# Designing a minibinder for a two-component system response regulator

The target is a two-component system response regulator from unclassified Candidatus Omnitrophota.

Target sequence: MEKKKILVIDDEVNVTSLVKTRLEFHNYYVVPCYTSKRGLEITIREKPDLILMDVMMPDINGYELCKELKANPKTRTVPVILFSAKESDKHKMHEKCMEVGAQDYILKPYEQKELLDKIEKIITKKR

Starting binder: GLIIRFTPNGGSIEIRNKNGEVLLEIKIFMKNPSEIADIELKINSDDKEKIKQFKKDLKEILEKYKKIKKEYPPKKAFILLMSDVHDAVVRFAN

Backbone model:
Amino acid sequence: MEKKKILVIDDEVNVTSLVKTRLEFHNYYVVPCYTSKRGLEITIREKPDLILMDVMMPDINGYELCKELKANPKTRTVPVILFSAKESDKHKMHEKCMEVGAQDYILKPYEQKELLDKIEKIITKKR
Amino acid sequence: GLIIRFTPNGGSIEIRNKNGEVLLEIKIFMKNPSEIADIELKINSDDKEKIKQFKKDLKEILEKYKKIKKEYPPKKAFILLMSDVHDAVVRFAN
Repeated sequence: MEKKKILVIDDEVNVTSLVKTRLEFHNYYVVPCYTSKRGLEITIREKPDLILMDVMMPDINGYELCKELKANPKTRTVPVILFSAKESDKHKMHEKCMEVGAQDYILKPYEQKELLDKIEKIITKKR
Repeated sequence: GLIIRFTPNGGSIEIRNKNGEVLLEIKIFMKNPSEIADIELKINSDDKEKIKQFKKDLKEILEKYKKIKKEYPPKKAFILLMSDVHDAVVRFAN
């Protein structure tokens, strides 16, 4: 049985390790990416079913990378969930997600169950 | 915010309020890759109900960990433990 592949783009290694292990426990195949600069390249190479991406990253932030992914024909169909700071600006977060084409977002801090529920919802809707 | 640390002999999670003050910090020390040696818990809160709930959550998490470590490699089991503790800390802070 082919596992769904999730690309996790986050520069915080400990966060990525925790998310990766939890998702693998739930039978996902997980590819970590620790820099936003390589996000497009790795998305093209790995062809993930879903991208989890932190907003606050050095160099290219998650909004900018999401926009880049959605502008590229090879990657635009890959759904993206963005992670952002809680209460920093709820209206701005929603508007920014729509602007850059993200499928959904999660406000930090969040429980891993919330993340899993959002992933499952997106993954099960795909044919 | 929330900080997660992994060390050679354990790990820790801390969460801070808007002023940068630590609300809760939990440190887990491992005797060996599969056995907990000690847990240090520091809570800076007057909310007795949240403290009680967190301690209940932690007890349940530790019982689950006893089962998980029989089924998974030690490193993976510990990360799963930390993932459950992370969620309990998030619930405490809400």

However plausible they seem, all structures and binding effects here are computed, not measured.

1. Q: What would you expect if R5M+D84N were applied to the starting binder? A: Expect weaker binding. Binder position 5 only grazes target Asn14 either way, while Asp84's salt bridge to target Arg22 becomes a neutral hydrogen bond. Losing that charge pairing may explain the drop, and the starting design stays.

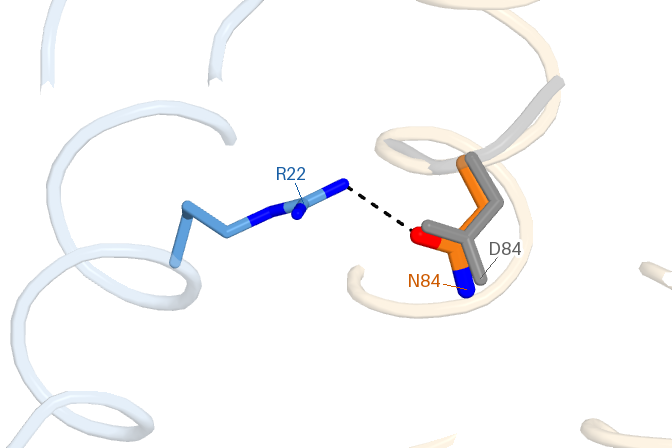
D84N beside target Arg22, with the old side chain gray, the new one orange and the target blue. Dashes in these pictures mark polar contacts in a single prediction; some don't hold up in repeat predictions, and the text doesn't count them.

2. Q: Does the I4V+I79L variant bind more tightly than the starting design? A: Yes, it is predicted to. On the binder's first strand, Val4 keeps the contacts with target Asn14 and Leu18 and adds Val15. On its second helix, Leu79 meets target Thr21 as isoleucine did. Target Leu18 gains binder Phe6 as a partner and loses Ser83, perhaps a better hydrophobic fit. Both replacements carry forward.

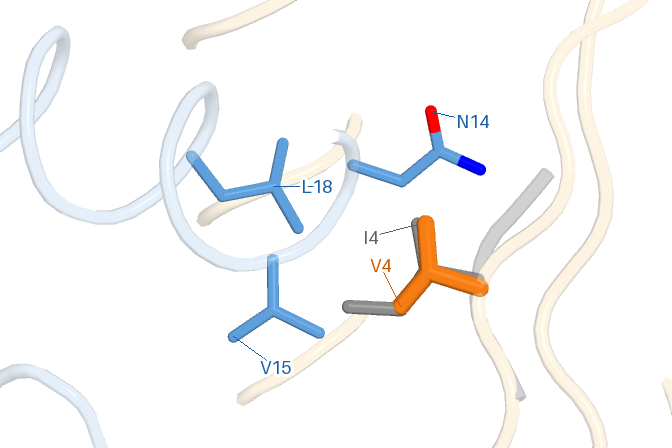
I4V with target Asn14, Val15 and Leu18.

3. Q: If D84R+V90T were built, would it beat the best design so far? A: Probably not; it is predicted to fall far short, with no reliable bound arrangement. Binder Arg84 would face target Arg22 with a like charge, and Thr90 adds polarity where valine rested against target Pro109, Tyr110 and Glu111. Either could hurt.

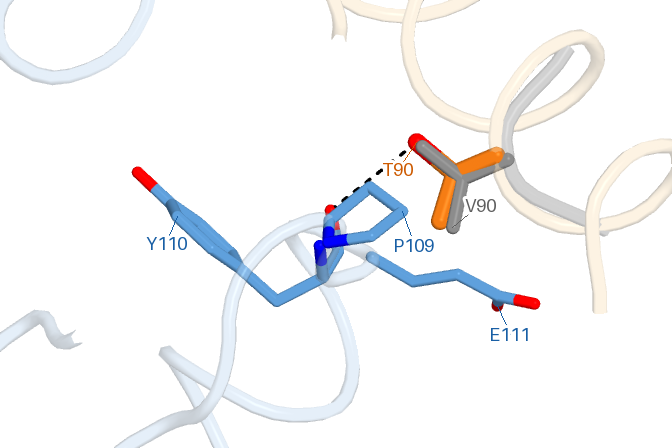
V90T with target Pro109, Tyr110 and Glu111.

4. Q: Would M82F+D84N make the design bind any differently? A: Yes, more weakly, by prediction. Position 82 on the binder's second helix hardly reaches target Leu18 with either side chain. Binder Asn84 again trades the salt bridge with target Arg22 for a hydrogen bond, strengthening the suspicion that this charge matters.

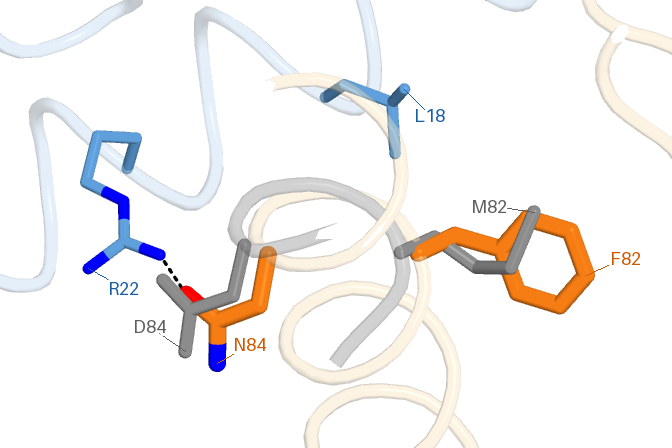
M82F+D84N with target Leu18 and Arg22.

5. Q: What would you expect from V4I+V85G+H86Q? A: Expect much weaker binding, with no dependable model of the complex. Binder Val4 and His86 both lay against target Leu18, while Val85 had no lasting target contact. Glycine may destabilize the second helix, but the three effects cannot be separated.

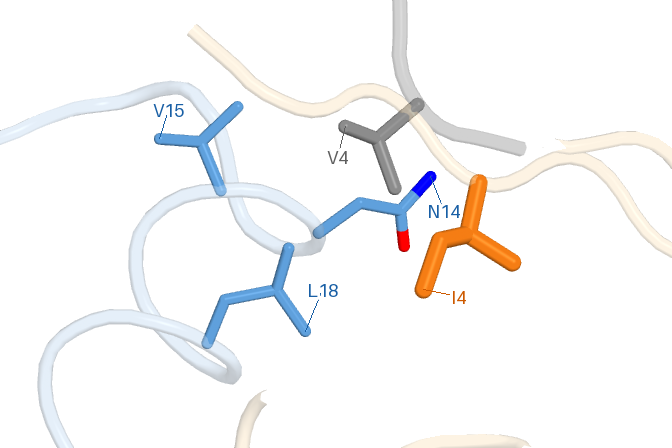
V4I laid onto the earlier design's pose, with target Asn14, Val15 and Leu18.

6. Q: Does L79F+D87K bind more tightly than the best design so far? A: No; predicted binding is far weaker, and the binder's placement is uncertain. Lysine might seem suited to nearby target Glu111, but it replaces binder Asp87, which hydrogen-bonds to the backbone of target Gln112. The bulkier binder Phe79 could also crowd target Thr21.

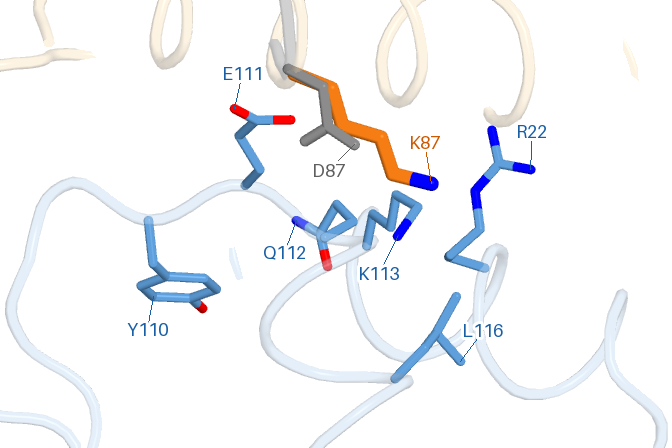
D87K laid onto the earlier design's pose, with target residues including Glu111 and Gln112.

7. Q: Assuming F6Y+I15Y+V90R were built, would it bind better? A: Probably not; it is computed to be far worse and finds no convincing position. Binder Phe6 sat against target Asn14 and Leu18, while Val90 and, marginally, Ile15 met target Pro109. All three side chains grow larger and more polar, which may spoil the fit.

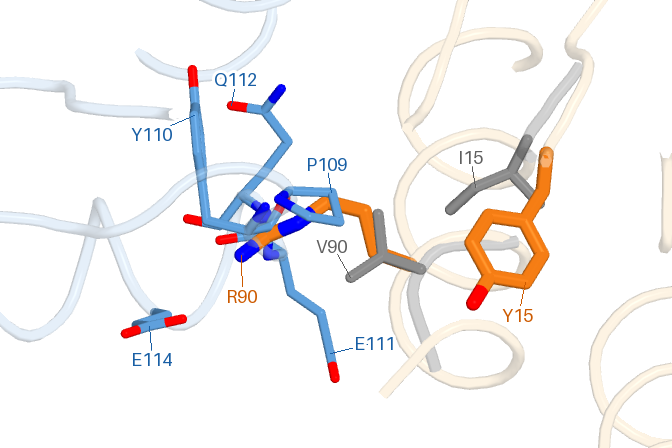
I15Y+V90R laid onto the earlier design's pose, with target residues including Pro109, Tyr110 and Glu111.

8. Q: Would I15M+Y72H change binding? A: No, predicted binding is essentially the same. Met15, on the binder's second strand, makes fuller contact with target Pro109, and loop residue His72 keeps a ring against target Phe25. With no net gain, neither is kept.

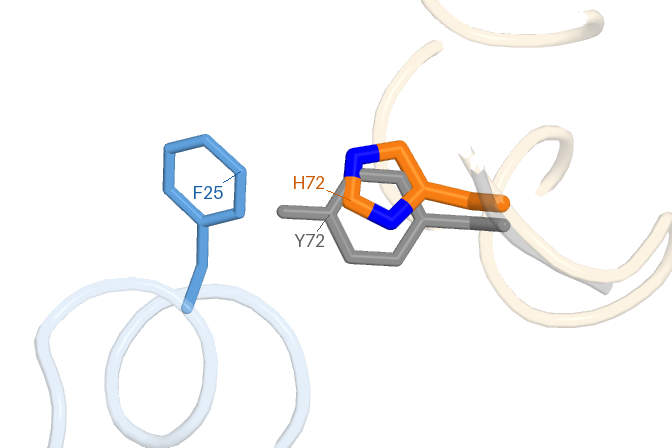
Y72H with target Phe25.

9. Q: What should you expect from I15M+D87H? A: Expect far weaker binding, with no trustworthy bound structure. I15M was tolerated in the previous variant, so suspicion falls on binder His87, whose ring may not reproduce aspartate's hydrogen bond to the backbone of target Gln112.

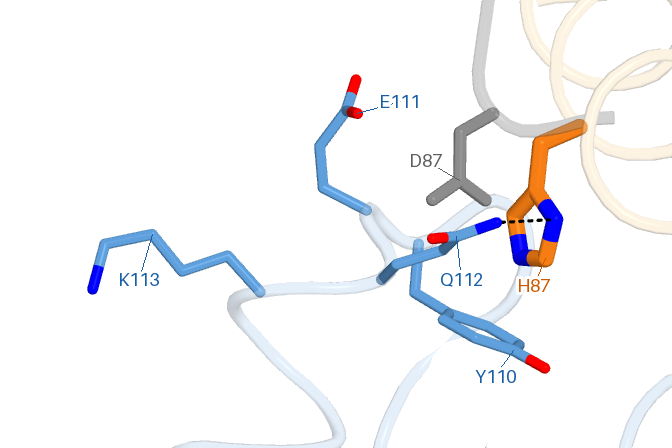
D87H with target Tyr110, Glu111, Gln112 and Lys113.

10. Q: Does E21K+K59P+H86Q bind more tightly than the best design so far? A: Yes, according to the prediction. Binder positions 21, in a loop, and 59, in the first helix, make no persistent target contact, and Gln86 meets target Leu18 as histidine did. Elsewhere, binder Leu79 and Met82 settle against Leu18, and Ser83 gains a backbone hydrogen bond with target Gln112, although binder Arg91 loses its salt bridge to target Glu111. This suggests a subtle reseating that cannot be credited to any one replacement. All three carry forward.

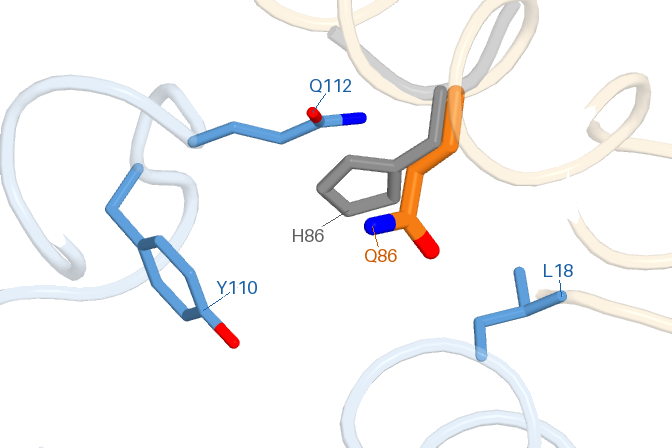
H86Q with target Leu18, Tyr110 and Gln112.

11. Q: If V90N+R91D+N94V were made, would it beat that design? A: Probably not; it is predicted to trail badly, without a well-defined complex. Binder Asn90 makes a hydrophobic contact point polar, and Asp91 puts an acid near target Glu111, both plausible costs. The binder's terminal Asn94 had only brushed target Pro109 and Glu111.

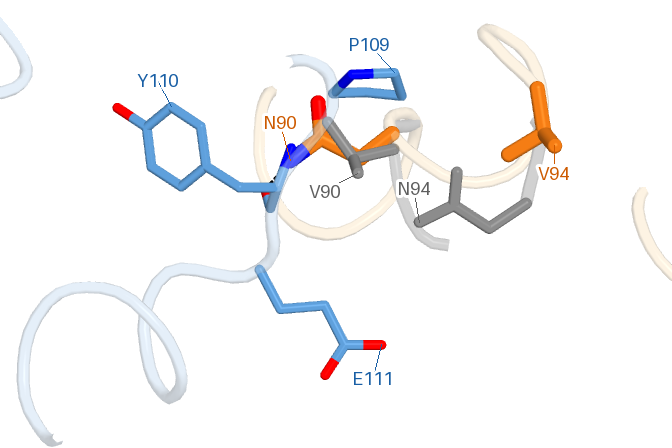
V90N+N94V with target Pro109, Tyr110 and Glu111.

12. Q: Would L79Y+M82I+V90M bind any differently? A: Yes, far more weakly in the model, with its placement unresolved. Binder Leu79 and Met82 covered target Leu18, and Val90 fitted against the target's Pro109 loop. The replacements remain largely hydrophobic, so shape probably matters too.

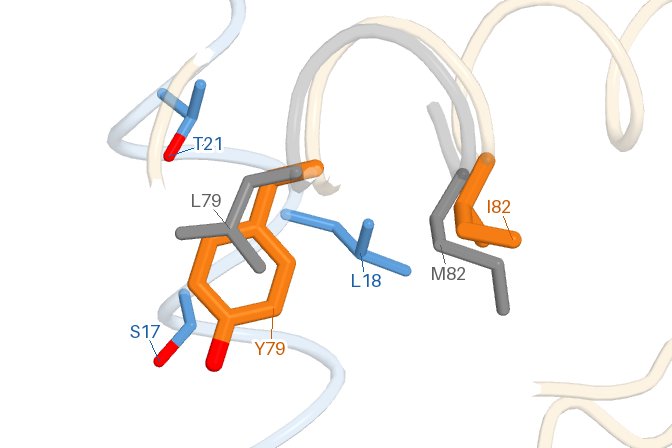
L79Y+M82I with target Ser17, Leu18 and Thr21.

13. Q: What would you expect if Y72D+D84S+D87T were applied? A: Expect a large loss of binding, with no clear docking position. The binder gives up its ring against target Phe25 and the acids that engaged target Arg22 and Gln112. Any of these losses could contribute.

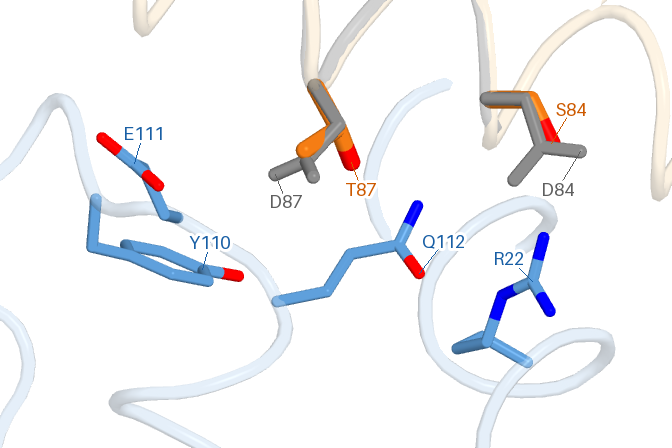
D84S+D87T laid onto the earlier design's pose, with target Arg22, Tyr110, Glu111 and Gln112.

14. Q: Does K76F+S83T+D84N hold the target more tightly? A: No; computed binding is much weaker, and the new contacts cannot be read reliably. Binder Lys76 only skimmed target Thr21 and Glu24, whereas Ser83 and Asp84 both bonded to target Arg22. Disturbing that polar pair is a possible cause.

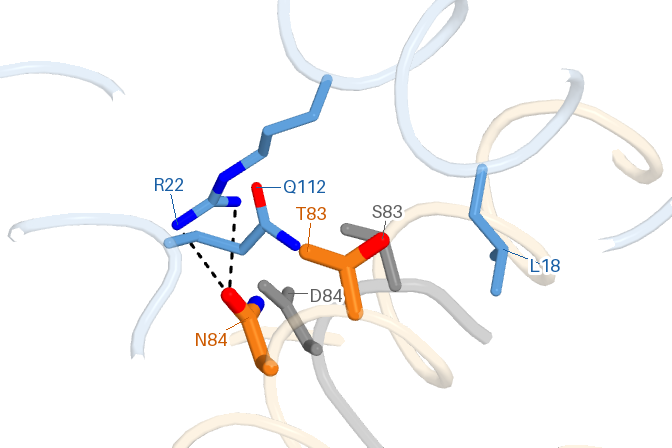
S83T+D84N with target Leu18, Arg22 and Gln112.

15. Q: Assuming K64L+S83A+D84E were built, would it beat the best design so far? A: Probably not; predicted binding falls sharply. Leu64, in the binder's first helix, removes a like charge near target Arg22, and Glu84 keeps the salt bridge. However, binder Ala83 loses serine's hydrogen bonds to target Arg22 and Gln112, binder Leu80 loses its backbone bond to Arg22, and binder Leu79 leaves target Leu18. Charge pairing alone seems insufficient.

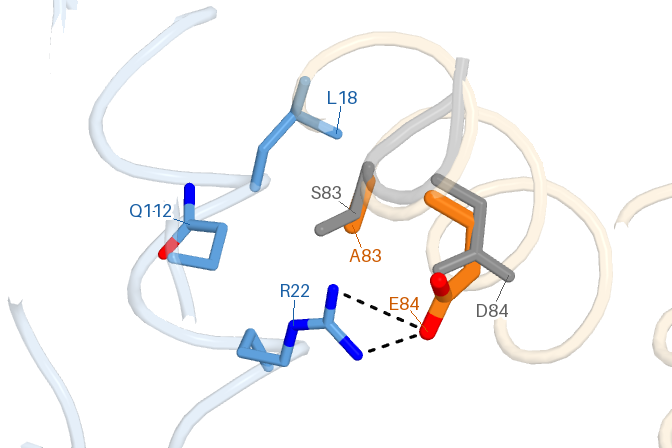
S83A+D84E with target Leu18, Arg22 and Gln112.

16. Q: Would F6Y+D87L+R91K alter binding? A: Yes, it is predicted to be far weaker, with no credible bound arrangement. Binder Leu87 removes a like charge near target Glu111, but its side chain cannot hydrogen-bond to target Gln112. Binder Tyr6 adds a hydroxyl near target Leu18, and Lys91 alters a contact with Glu111, so the blame may be shared.

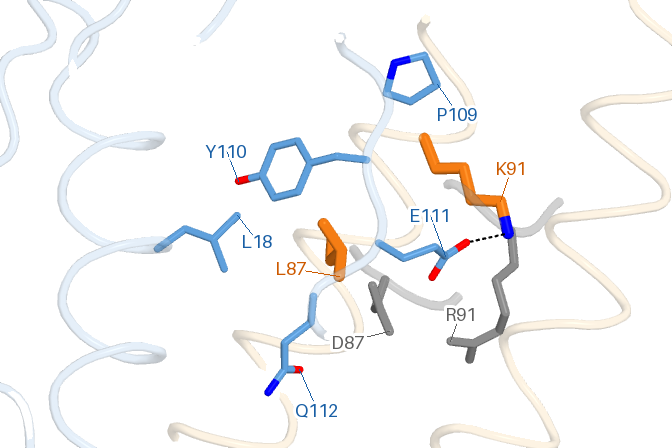
D87L+R91K with target residues including Glu111 and Gln112.

17. Q: What would you expect from K76F alone? A: Expect much stronger binding. Where lysine scarcely reached the target, Phe76 on the binder's second helix lies against target Thr21, Glu24 and Phe25, probably burying more nonpolar surface. Binder Leu80 also gains packing with target Arg22, and binder Arg91 recovers its salt bridge to target Glu111. K76F carries forward, and variant 14's loss now points to its other replacements.

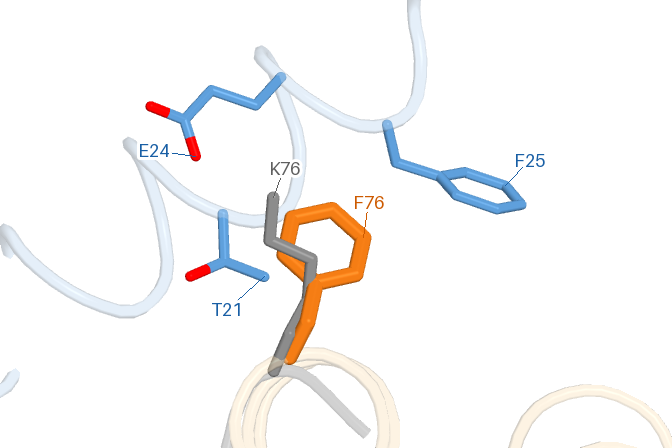
K76F with target Thr21, Glu24 and Phe25.

18. Q: Does D87K alone bind more tightly than the best design so far? A: No; modelled binding is far weaker, and no position on the target is convincing. This isolates binder Asp87. Its snug fit and hydrogen bond to the backbone of target Gln112 apparently outweigh any repulsion from target Glu111.

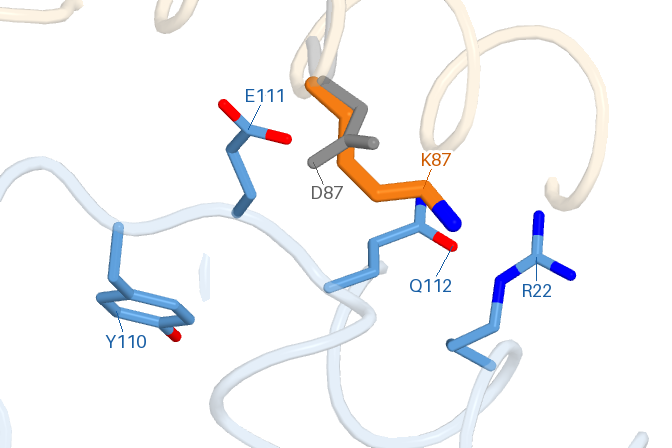
D87K laid onto the earlier design's pose, with target Arg22, Tyr110, Glu111 and Gln112.

19. Q: If Y72M+L80M+V90S were built, would it come out ahead? A: Probably not; it is predicted to fall far behind. Binder Met80 keeps leucine's contacts, but Met72 loses target Phe25 and binder Leu79 loses target Leu18. Binder Ser90 swaps packing against target Tyr110 for a hydrogen bond to its backbone, and binder Asn94 bonds to the backbone of target Pro109. These bonds apparently cannot repay the lost packing.

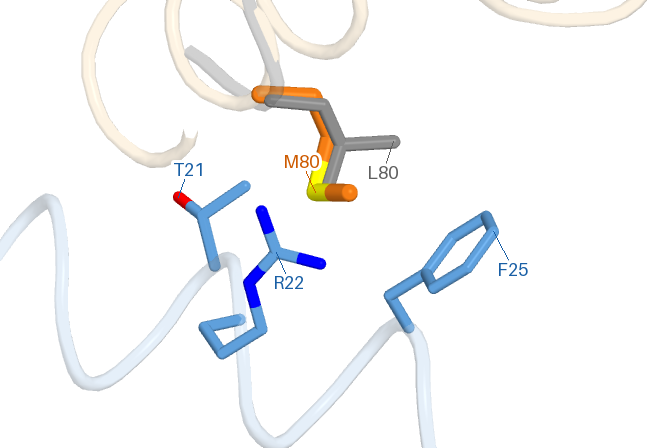
L80M with target Thr21, Arg22 and Phe25.

The best design overall carries I4V+E21K+K59P+K76F+I79L+H86Q and is predicted to bind far better than the start.

Final sequence: GLIVRFTPNGGSIEIRNKNGKVLLEIKIFMKNPSEIADIELKINSDDKEKIKQFKKDLPEILEKYKKIKKEYPPKFAFLLLMSDVQDAVVRFAN

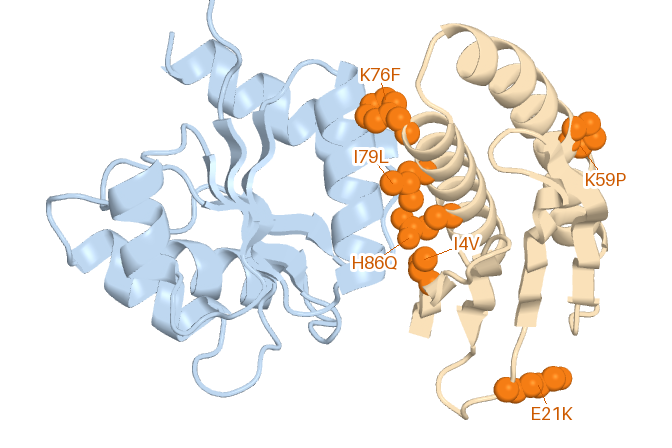
The final complex, with the target pale blue, the binder pale orange and side chains that differ from the start as orange spheres.

The predictions favor hydrophobic coverage of the target helix from Asn14 to Phe25. Binder Val4 and Phe6 cover one end, Leu79, Leu80 and Met82 the middle, and rings at 72 and 76 the other end, with Phe76 the clearest single gain. Histidine or glutamine at binder position 86 can flank target Leu18.

They also favor short polar side chains at binder Ser83, Asp84 and Asp87 to engage target Arg22 and Gln112, and a compact, nonpolar Val90 against target Pro109 and Tyr110, with binder Arg91 beside target Glu111. They argue most directly against lysine at binder position 87. Neutralizing Asp84, or replacing Ser83 or Val90, also looks best avoided, though those changes were only tried in combinations.